The starting design is a 63-residue minibinder that lays two helices, joined by a short loop, against a PHD finger protein ALFIN-LIKE from Aegilops tauschii subsp. strangulata.

Target sequence: TRITPPPPPSKPYFRRASYWVLAMADGVLSSAVHPNGHSPEFVFRQYRGRRAGIVKALTEDVEEFYEQCDPDEKALCLFGLPDGTWEVSQLPEEIPVQLPEPVCGINFARDVTPKKVWLSMIAIHSDAWLMSIAFYHAGRVSFDRVGREQLFRLINRLPTVYEAVTGSYERQAQTANGSRKNKSSSQVNMS

Starting binder: EEEEEEEEEEEEEEIEEIIKLYHPQFEKSLKRIVRKMGGDPEMFRYFQRRLSKAFEEVIKELR

A model of the two together, with the target as the first chain:
Amino acid sequence: TRITPPPPPSKPYFRRASYWVLAMADGVLSSAVHPNGHSPEFVFRQYRGRRAGIVKALTEDVEEFYEQCDPDEKALCLFGLPDGTWEVSQLPEEIPVQLPEPVCGINFARDVTPKKVWLSMIAIHSDAWLMSIAFYHAGRVSFDRVGREQLFRLINRLPTVYEAVTGSYERQAQTANGSRKNKSSSQVNMS
Amino acid sequence: EEEEEEEEEEEEEEIEEIIKLYHPQFEKSLKRIVRKMGGDPEMFRYFQRRLSKAFEEVIKELR
Repeated sequence: TRITPPPPPSKPYFRRASYWVLAMADGVLSSAVHPNGHSPEFVFRQYRGRRAGIVKALTEDVEEFYEQCDPDEKALCLFGLPDGTWEVSQLPEEIPVQLPEPVCGINFARDVTPKKVWLSMIAIHSDAWLMSIAFYHAGRVSFDRVGREQLFRLINRLPTVYEAVTGSYERQAQTANGSRKNKSSSQVNMS
Repeated sequence: EEEEEEEEEEEEEEIEEIIKLYHPQFEKSLKRIVRKMGGDPEMFRYFQRRLSKAFEEVIKELR
């Protein structure tokens, strides 16, 4: 027999990230009735929040993120949430077929992949997932071509998660400035 | 494998296994985006190129 019932709110009821993703997709449908809920800017705000959460996990919080990705657990995924937080969680068993899934099993590669490569690959897959979720949202609220193009333009003005995490944004800015040779300094030259 | 391989070949084998692990998942993710967007293949192709370039940079850092 069980010794104790589940403790009161010391555990988050939403510890599984796919539950959060599902709940947010349903909230998106509800907000589709609102005129502002149909705008590319509303969808982009959700994207920005999820992107910010993932960037935080892979930069500011990377030690905590690394510890949570235990190779001995079942397959784990990294989720960014619209409020700018992140969560590492298993996928639930029931996921709507239409809902985009992040890459699962990131924890299995943690200890067999150089850390920088591991984080970079997670960033690349997260960029794909973020785009998929944003355009899943756009489809659920029936954006036409103009709305989808606006959303895509808004997203593309930000650095990708990969660019933010690896510092590639600095190199791309120098490349975009390519008509001028730049002697950024060599002291901290990483390479 | 005719001879006992040196540590260098063991390293190349590990790198190839990492590539095999990640590359098919990356391709599947991109294909799902195309399906879900219903869309404009040119915008999607720009995004695909940006991610493919990132993947190639990561593989270069391995080697």

All structures and outcomes described here are computed, and none has been measured. Residues numbered 63 or below belong to the binder, and those with higher numbers to the target.

The site is largely helical. Binder helix 1 runs across target Met121, Ile124, Ala128 and Phe135. Helix 2 returns from Phe152 toward Val117, forming polar contacts with Asn156, Glu163, Tyr162 and Lys116. This design is the first lead.

## Round 1

F26H+V58A alters both helices. Phe26 rests on target Ile124, and Val58 sits among Val117, Ser120, Met121 and Tyr162. The complex bearing these mutations is predicted to be far looser than with the current lead. No reliable binding pose emerges. Reduced hydrophobic contact is a plausible cause, but the two effects cannot be separated.

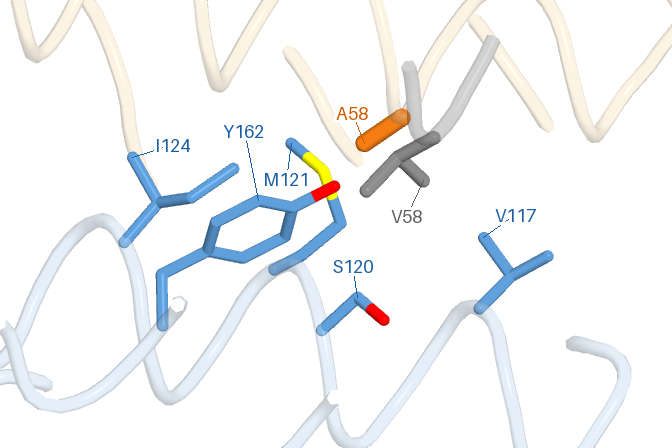
V58A beside target Val117, Ser120, Met121, Ile124 and Tyr162, with the old side chain gray, the new one orange and target residues blue. The close-ups each come from a single predicted structure, whose polar contacts are dashed; the text goes by what most predictions agree on, which may be fewer bonds.

## Round 2

R32Q+I33L changes neighbors in helix 1, where Arg32 grazes target Glu101 and Ile33 lies against Ala128. Modelled against the target, the variant shows a gain in affinity and becomes the current lead. Gln32 hydrogen-bonds to the Glu101 backbone and Leu33 packs against Met131 and Ser132, while binder Phe47 loses contact with Ala128. The amide's bond to the target loop, leucine's different branching, or both may be responsible.

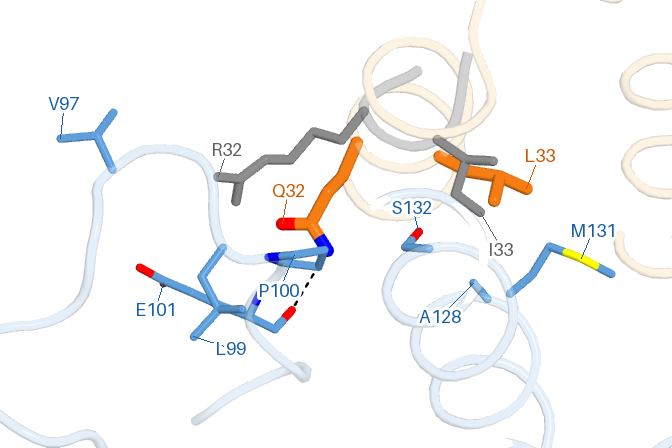
R32Q+I33L with target Pro100, Glu101, Ala128, Met131 and Ser132.

## Round 3

A54I enlarges a helix 2 residue that nestles against target Ile124 and Tyr162. Once it is made, the predicted interaction is severely undermined. The model cannot place the binder with confidence. Alanine's methyl group probably fills the available space, leaving no room for a branched side chain.

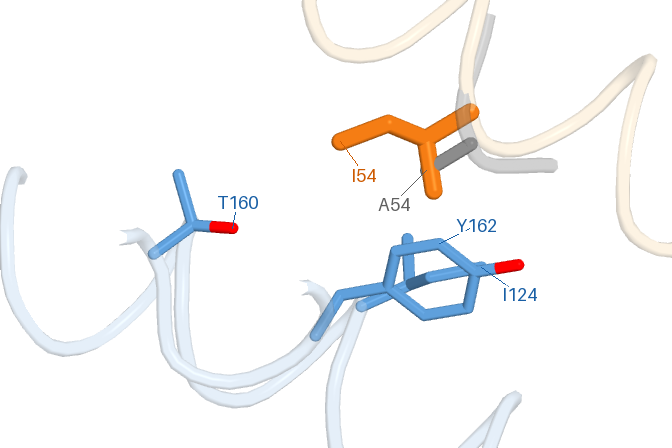
A54I with target Ile124, Thr160 and Tyr162.

## Round 4

A54M+E57V replaces the same alanine together with Glu57, which hydrogen-bonds to target Tyr162. The pair is expected to leave a much weaker binder, with no dependable pose. Methionine may crowd the site despite its flexibility, and valine cannot make the hydrogen bond. Either could account for the loss.

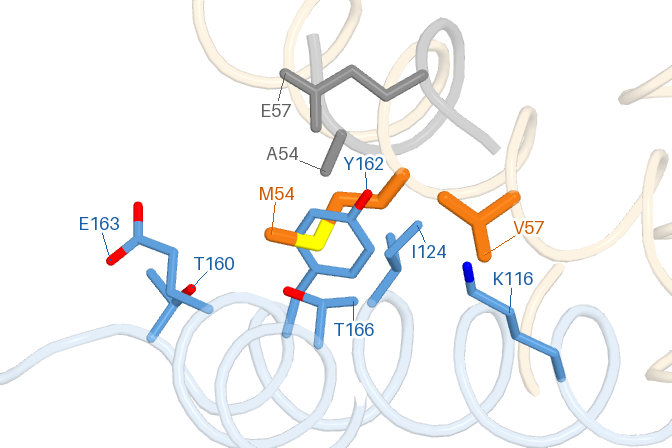
A54M+E57V laid onto the earlier design's pose, with target residues including Ile124, Tyr162 and Glu163.

## Round 5

E57L changes only the helix 2 glutamate bonded to target Tyr162. The resulting complex is likely far looser than with the current lead, and its modelled arrangement is uncertain. Leucine suits a helix but cannot accept a hydrogen bond from the tyrosine hydroxyl, which suggests that this position needs a polar partner for Tyr162.

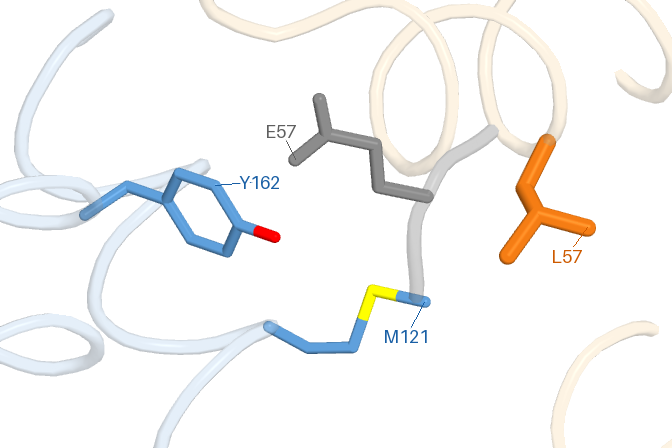
E57L laid onto the earlier design's pose, with target Met121 and Tyr162.

## Round 6

M43F lies early in helix 2, where the methionine contacts target Arg148, Glu149 and Phe152. For this variant, the calculation gives a large loss in affinity and no credible pose. Both residues are hydrophobic, so shape is the likelier problem: a rigid ring may not fit where a flexible chain can bend.

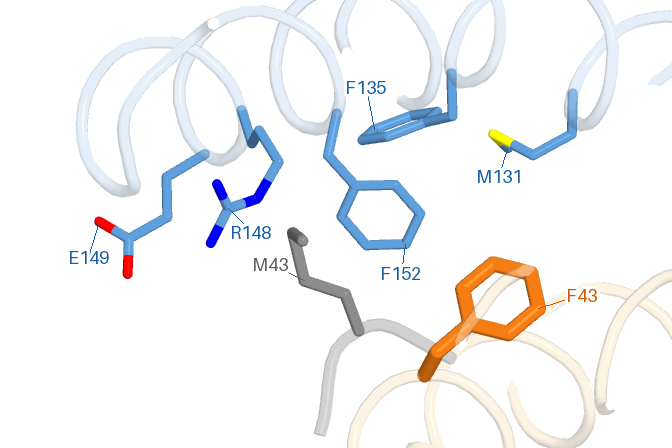
M43F laid onto the earlier design's pose, with target residues including Phe135, Arg148, Glu149 and Phe152.

## Round 7

I59Y replaces a residue late in helix 2 that only brushes target Met121. With tyrosine in place, the predicted interaction is greatly weakened, and the binder finds no well-defined position. So slight an original contact does not explain this, although the larger ring might clash with the target or disturb the binder's own packing.

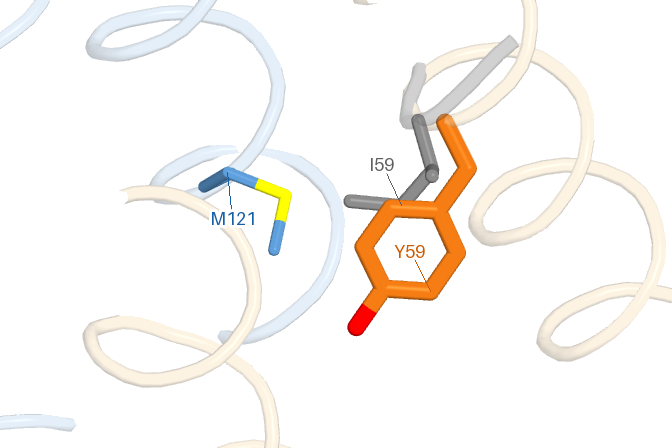
I59Y next to target Met121.

## Round 8

R50T shortens a helix 2 residue that hydrogen-bonds to target Asn156 and forms a salt bridge with Glu163. The mutation leaves a far weaker binder in the prediction. No trustworthy pose is available to inspect, but threonine has neither the length nor the positive charge to pair with Glu163, and it is less favorable in a helix.

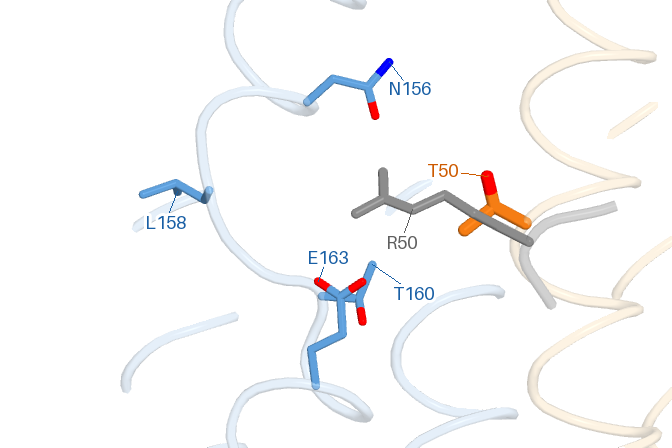
R50T with target Asn156, Leu158, Thr160 and Glu163.

## Round 9

Q25K changes a helix 1 glutamine in marginal contact with target Val103 and His125. The complex is predicted to be tighter than with the current lead, so the mutation is carried forward. Lys25 donates a hydrogen bond to the Cys104 backbone, and binder Lys36 gains contact with Tyr136. Lysine's longer reach may help seat the helix, although these contacts do not establish the cause.

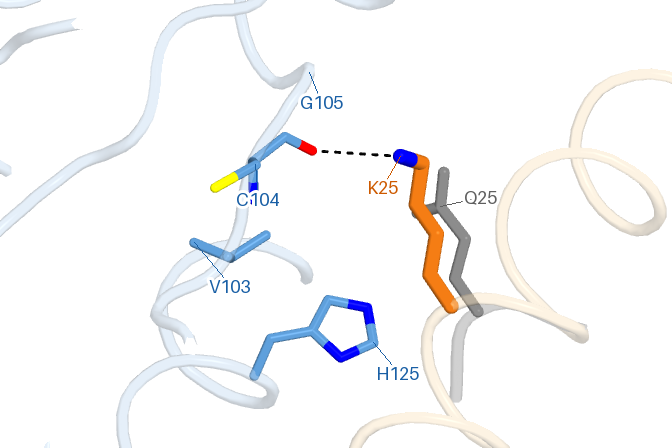
Q25K with target Val103, Cys104, Gly105 and His125.

## Round 10

K36A trims a lysine late in helix 1 that hydrogen-bonds to the backbone of target Gln98 and touches Pro100, Ser132 and Tyr136. The variant shows a computed gain in affinity and becomes the current lead. Ala36 packs against Ser132 and Phe135. A small, helix-favoring residue may sit more comfortably here than a long charged one, enough to outweigh the lost hydrogen bond.

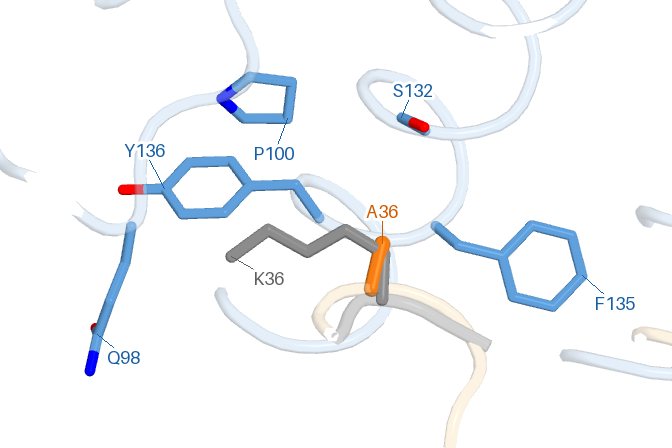
K36A with target Gln98, Pro100, Ser132, Phe135 and Tyr136.

## Round 11

F26L+V58A revisits two hydrophobic positions. Phe26 packs against target Ile124 and bonds through its backbone to His125, while Val58 contacts Val117, Ser120, Met121 and Tyr162. Once both are replaced, the modelled interaction is undermined. Leu26 keeps the backbone bond but loses Ile124, and Ala58 reaches only Met121. Thinner packing probably explains the loss, though neither mutation is tested alone.

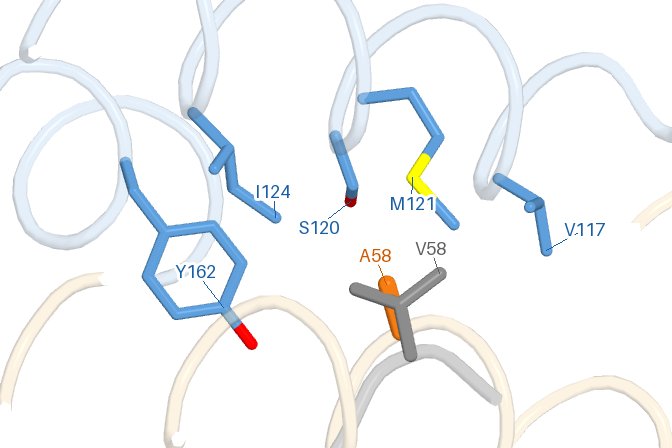
V58A with target Val117, Ser120, Met121, Ile124 and Tyr162.

## Round 12

S29G removes a helix 1 side chain that skims target His125 and Ala128. It leaves a binder of about equal predicted strength, and the lead is retained. Gly29 stays in faint contact with both residues, while the backbone bond from binder Phe26 to His125 disappears. Neither that bond nor the serine hydroxyl seems to contribute much.

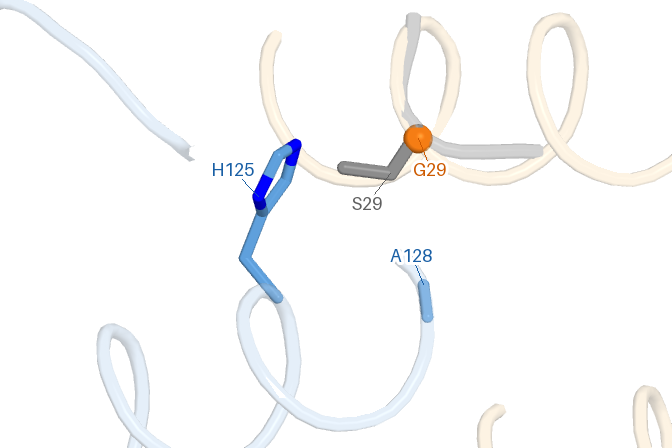
S29G with target His125 and Ala128.

## Round 13

R50K exchanges the arginine that engages target Asn156 and Glu163 for another basic residue. This complex is likely no different in stability from that of the current lead, which stands. Lys50 keeps the Glu163 salt bridge but drops the Asn156 hydrogen bond. Taken with R50T, this suggests that a long, positive side chain matters more than the bond to Asn156.

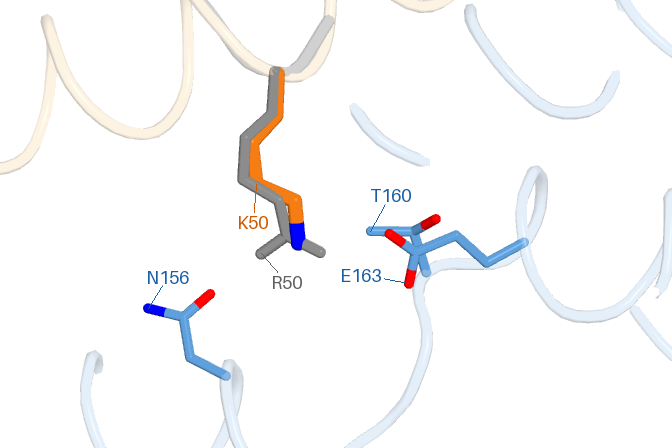
R50K with target Asn156, Thr160 and Glu163.

## Round 14

D40L falls in the binder's loop, where the aspartate lies against target Arg148 and forms a salt bridge with it. The variant registers a predicted loss in affinity. Leu40 touches Phe135 and Arg148, but the charge pairing is gone. Binder Met37 also loses Met131, and Met43 loses Phe135 and Arg148. The added hydrophobic contact apparently cannot repay these losses.

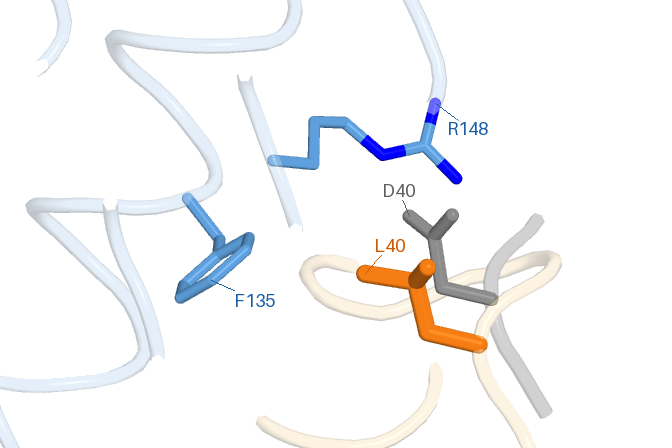
D40L with target Phe135 and Arg148.

## Round 15

E61G lies near the end of helix 2. Glu61 paired with target Lys116 in the starting design but has no stable target contact in the current lead. With glycine there, the computed interaction is essentially preserved, and the lead stays. Gly61 makes no lasting contact either. Binder Leu21 and Leu62 lose contact with Ala109 and Pro114, respectively, so these peripheral contacts appear to matter little.

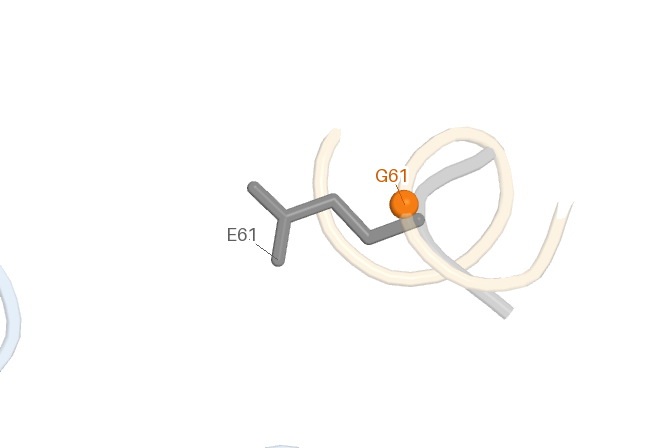
E61G, with no target residue close enough to be drawn.

## Round 16

K25E reverses the charge of the lysine that bonds to the backbone of target Cys104 and packs against His125. The mutation is expected to leave an about equally good binder and is not adopted. Glu25 keeps the His125 packing without the hydrogen bond. That packing may be what counts, since neither the bond nor a positive charge appears necessary in this lead.

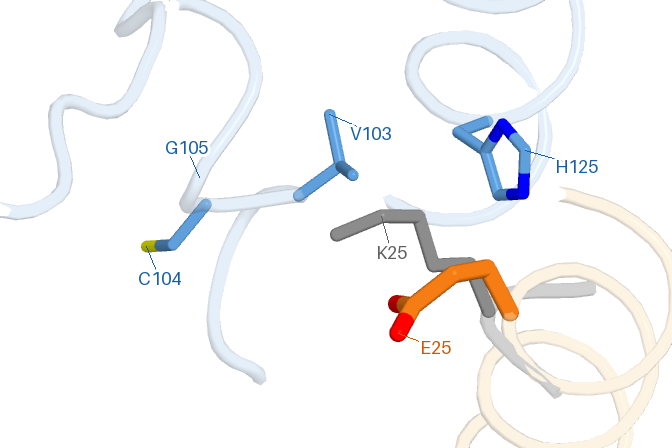
K25E with target Val103, Cys104, Gly105 and His125.

## Round 17

D40E+V58Q lengthens the loop residue paired with target Arg148 and puts an amide in place of the valine among Val117, Ser120, Met121 and Tyr162. The complex is predicted to be about as tight as with the current lead, which is kept. Glu40 forms salt bridges with both Arg145 and Arg148, while binder Met43 loses Arg148. Gln58 gives up Val117 but retains the other contacts and hydrogen-bonds to Tyr162. Both seem workable replacements, although a gain from one could mask a loss from the other.

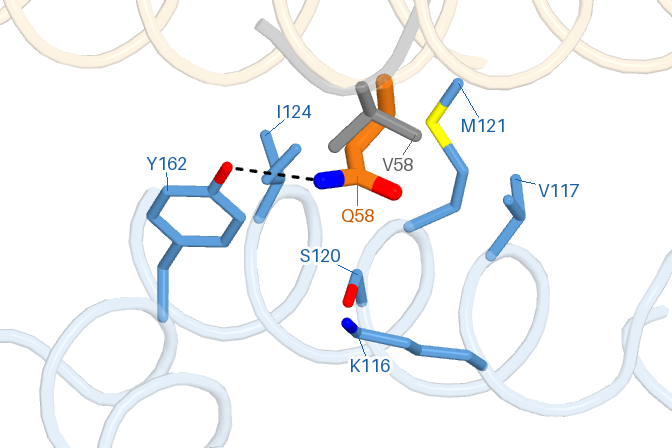
V58Q with target residues including Val117, Ser120, Met121 and Tyr162.

## The final design

The best design carries Q25K+R32Q+I33L+K36A, all in helix 1. It is predicted to bind far more strongly than the starting design, and its interface is modelled with confidence.

Final binder: EEEEEEEEEEEEEEIEEIIKLYHPKFEKSLKQLVRAMGGDPEMFRYFQRRLSKAFEEVIKELR

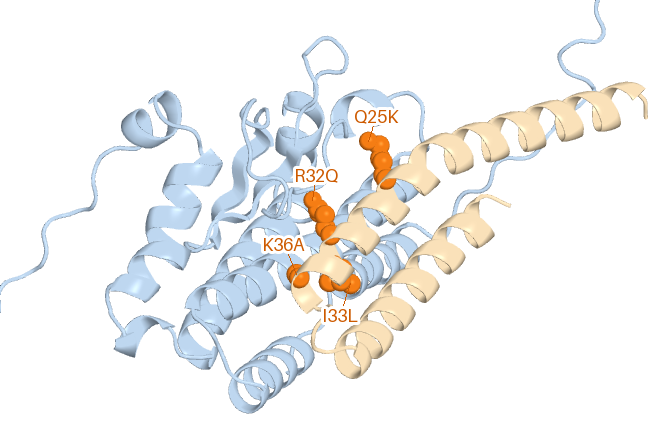
The whole final complex, with the target pale blue, the binder pale orange and the side chains that differ from the start as orange spheres.

## What the target wants

The predictions favor hydrophobic cover of the target surface from Val117 to Phe135 and of nearby Phe152, supplied by binder Phe26, Leu33, Met37, Met43, Phe47 and Val58. Of these, Met37 and Phe47 were never varied. Fit appears to matter more than bulk, with alanine favored at 36 and 54, flexible methionine at 43 and isoleucine at 59. On helix 1, the predictions also favor Gln32 together with Leu33, and a side chain at 25 that packs against His125, whether lysine or glutamate.

Three polar pairings appear worth keeping: an acidic residue at 40 for target Arg148, arginine or lysine at 50 for Glu163, and glutamate at 57 for Tyr162. Positions 29 and 61 tolerate even glycine.

The predictions disfavor enlarging Ala54, placing aromatic rings at 43 or 59, shortening and neutralizing position 50, putting leucine at 40 or 57, and shrinking Phe26 and Val58 together.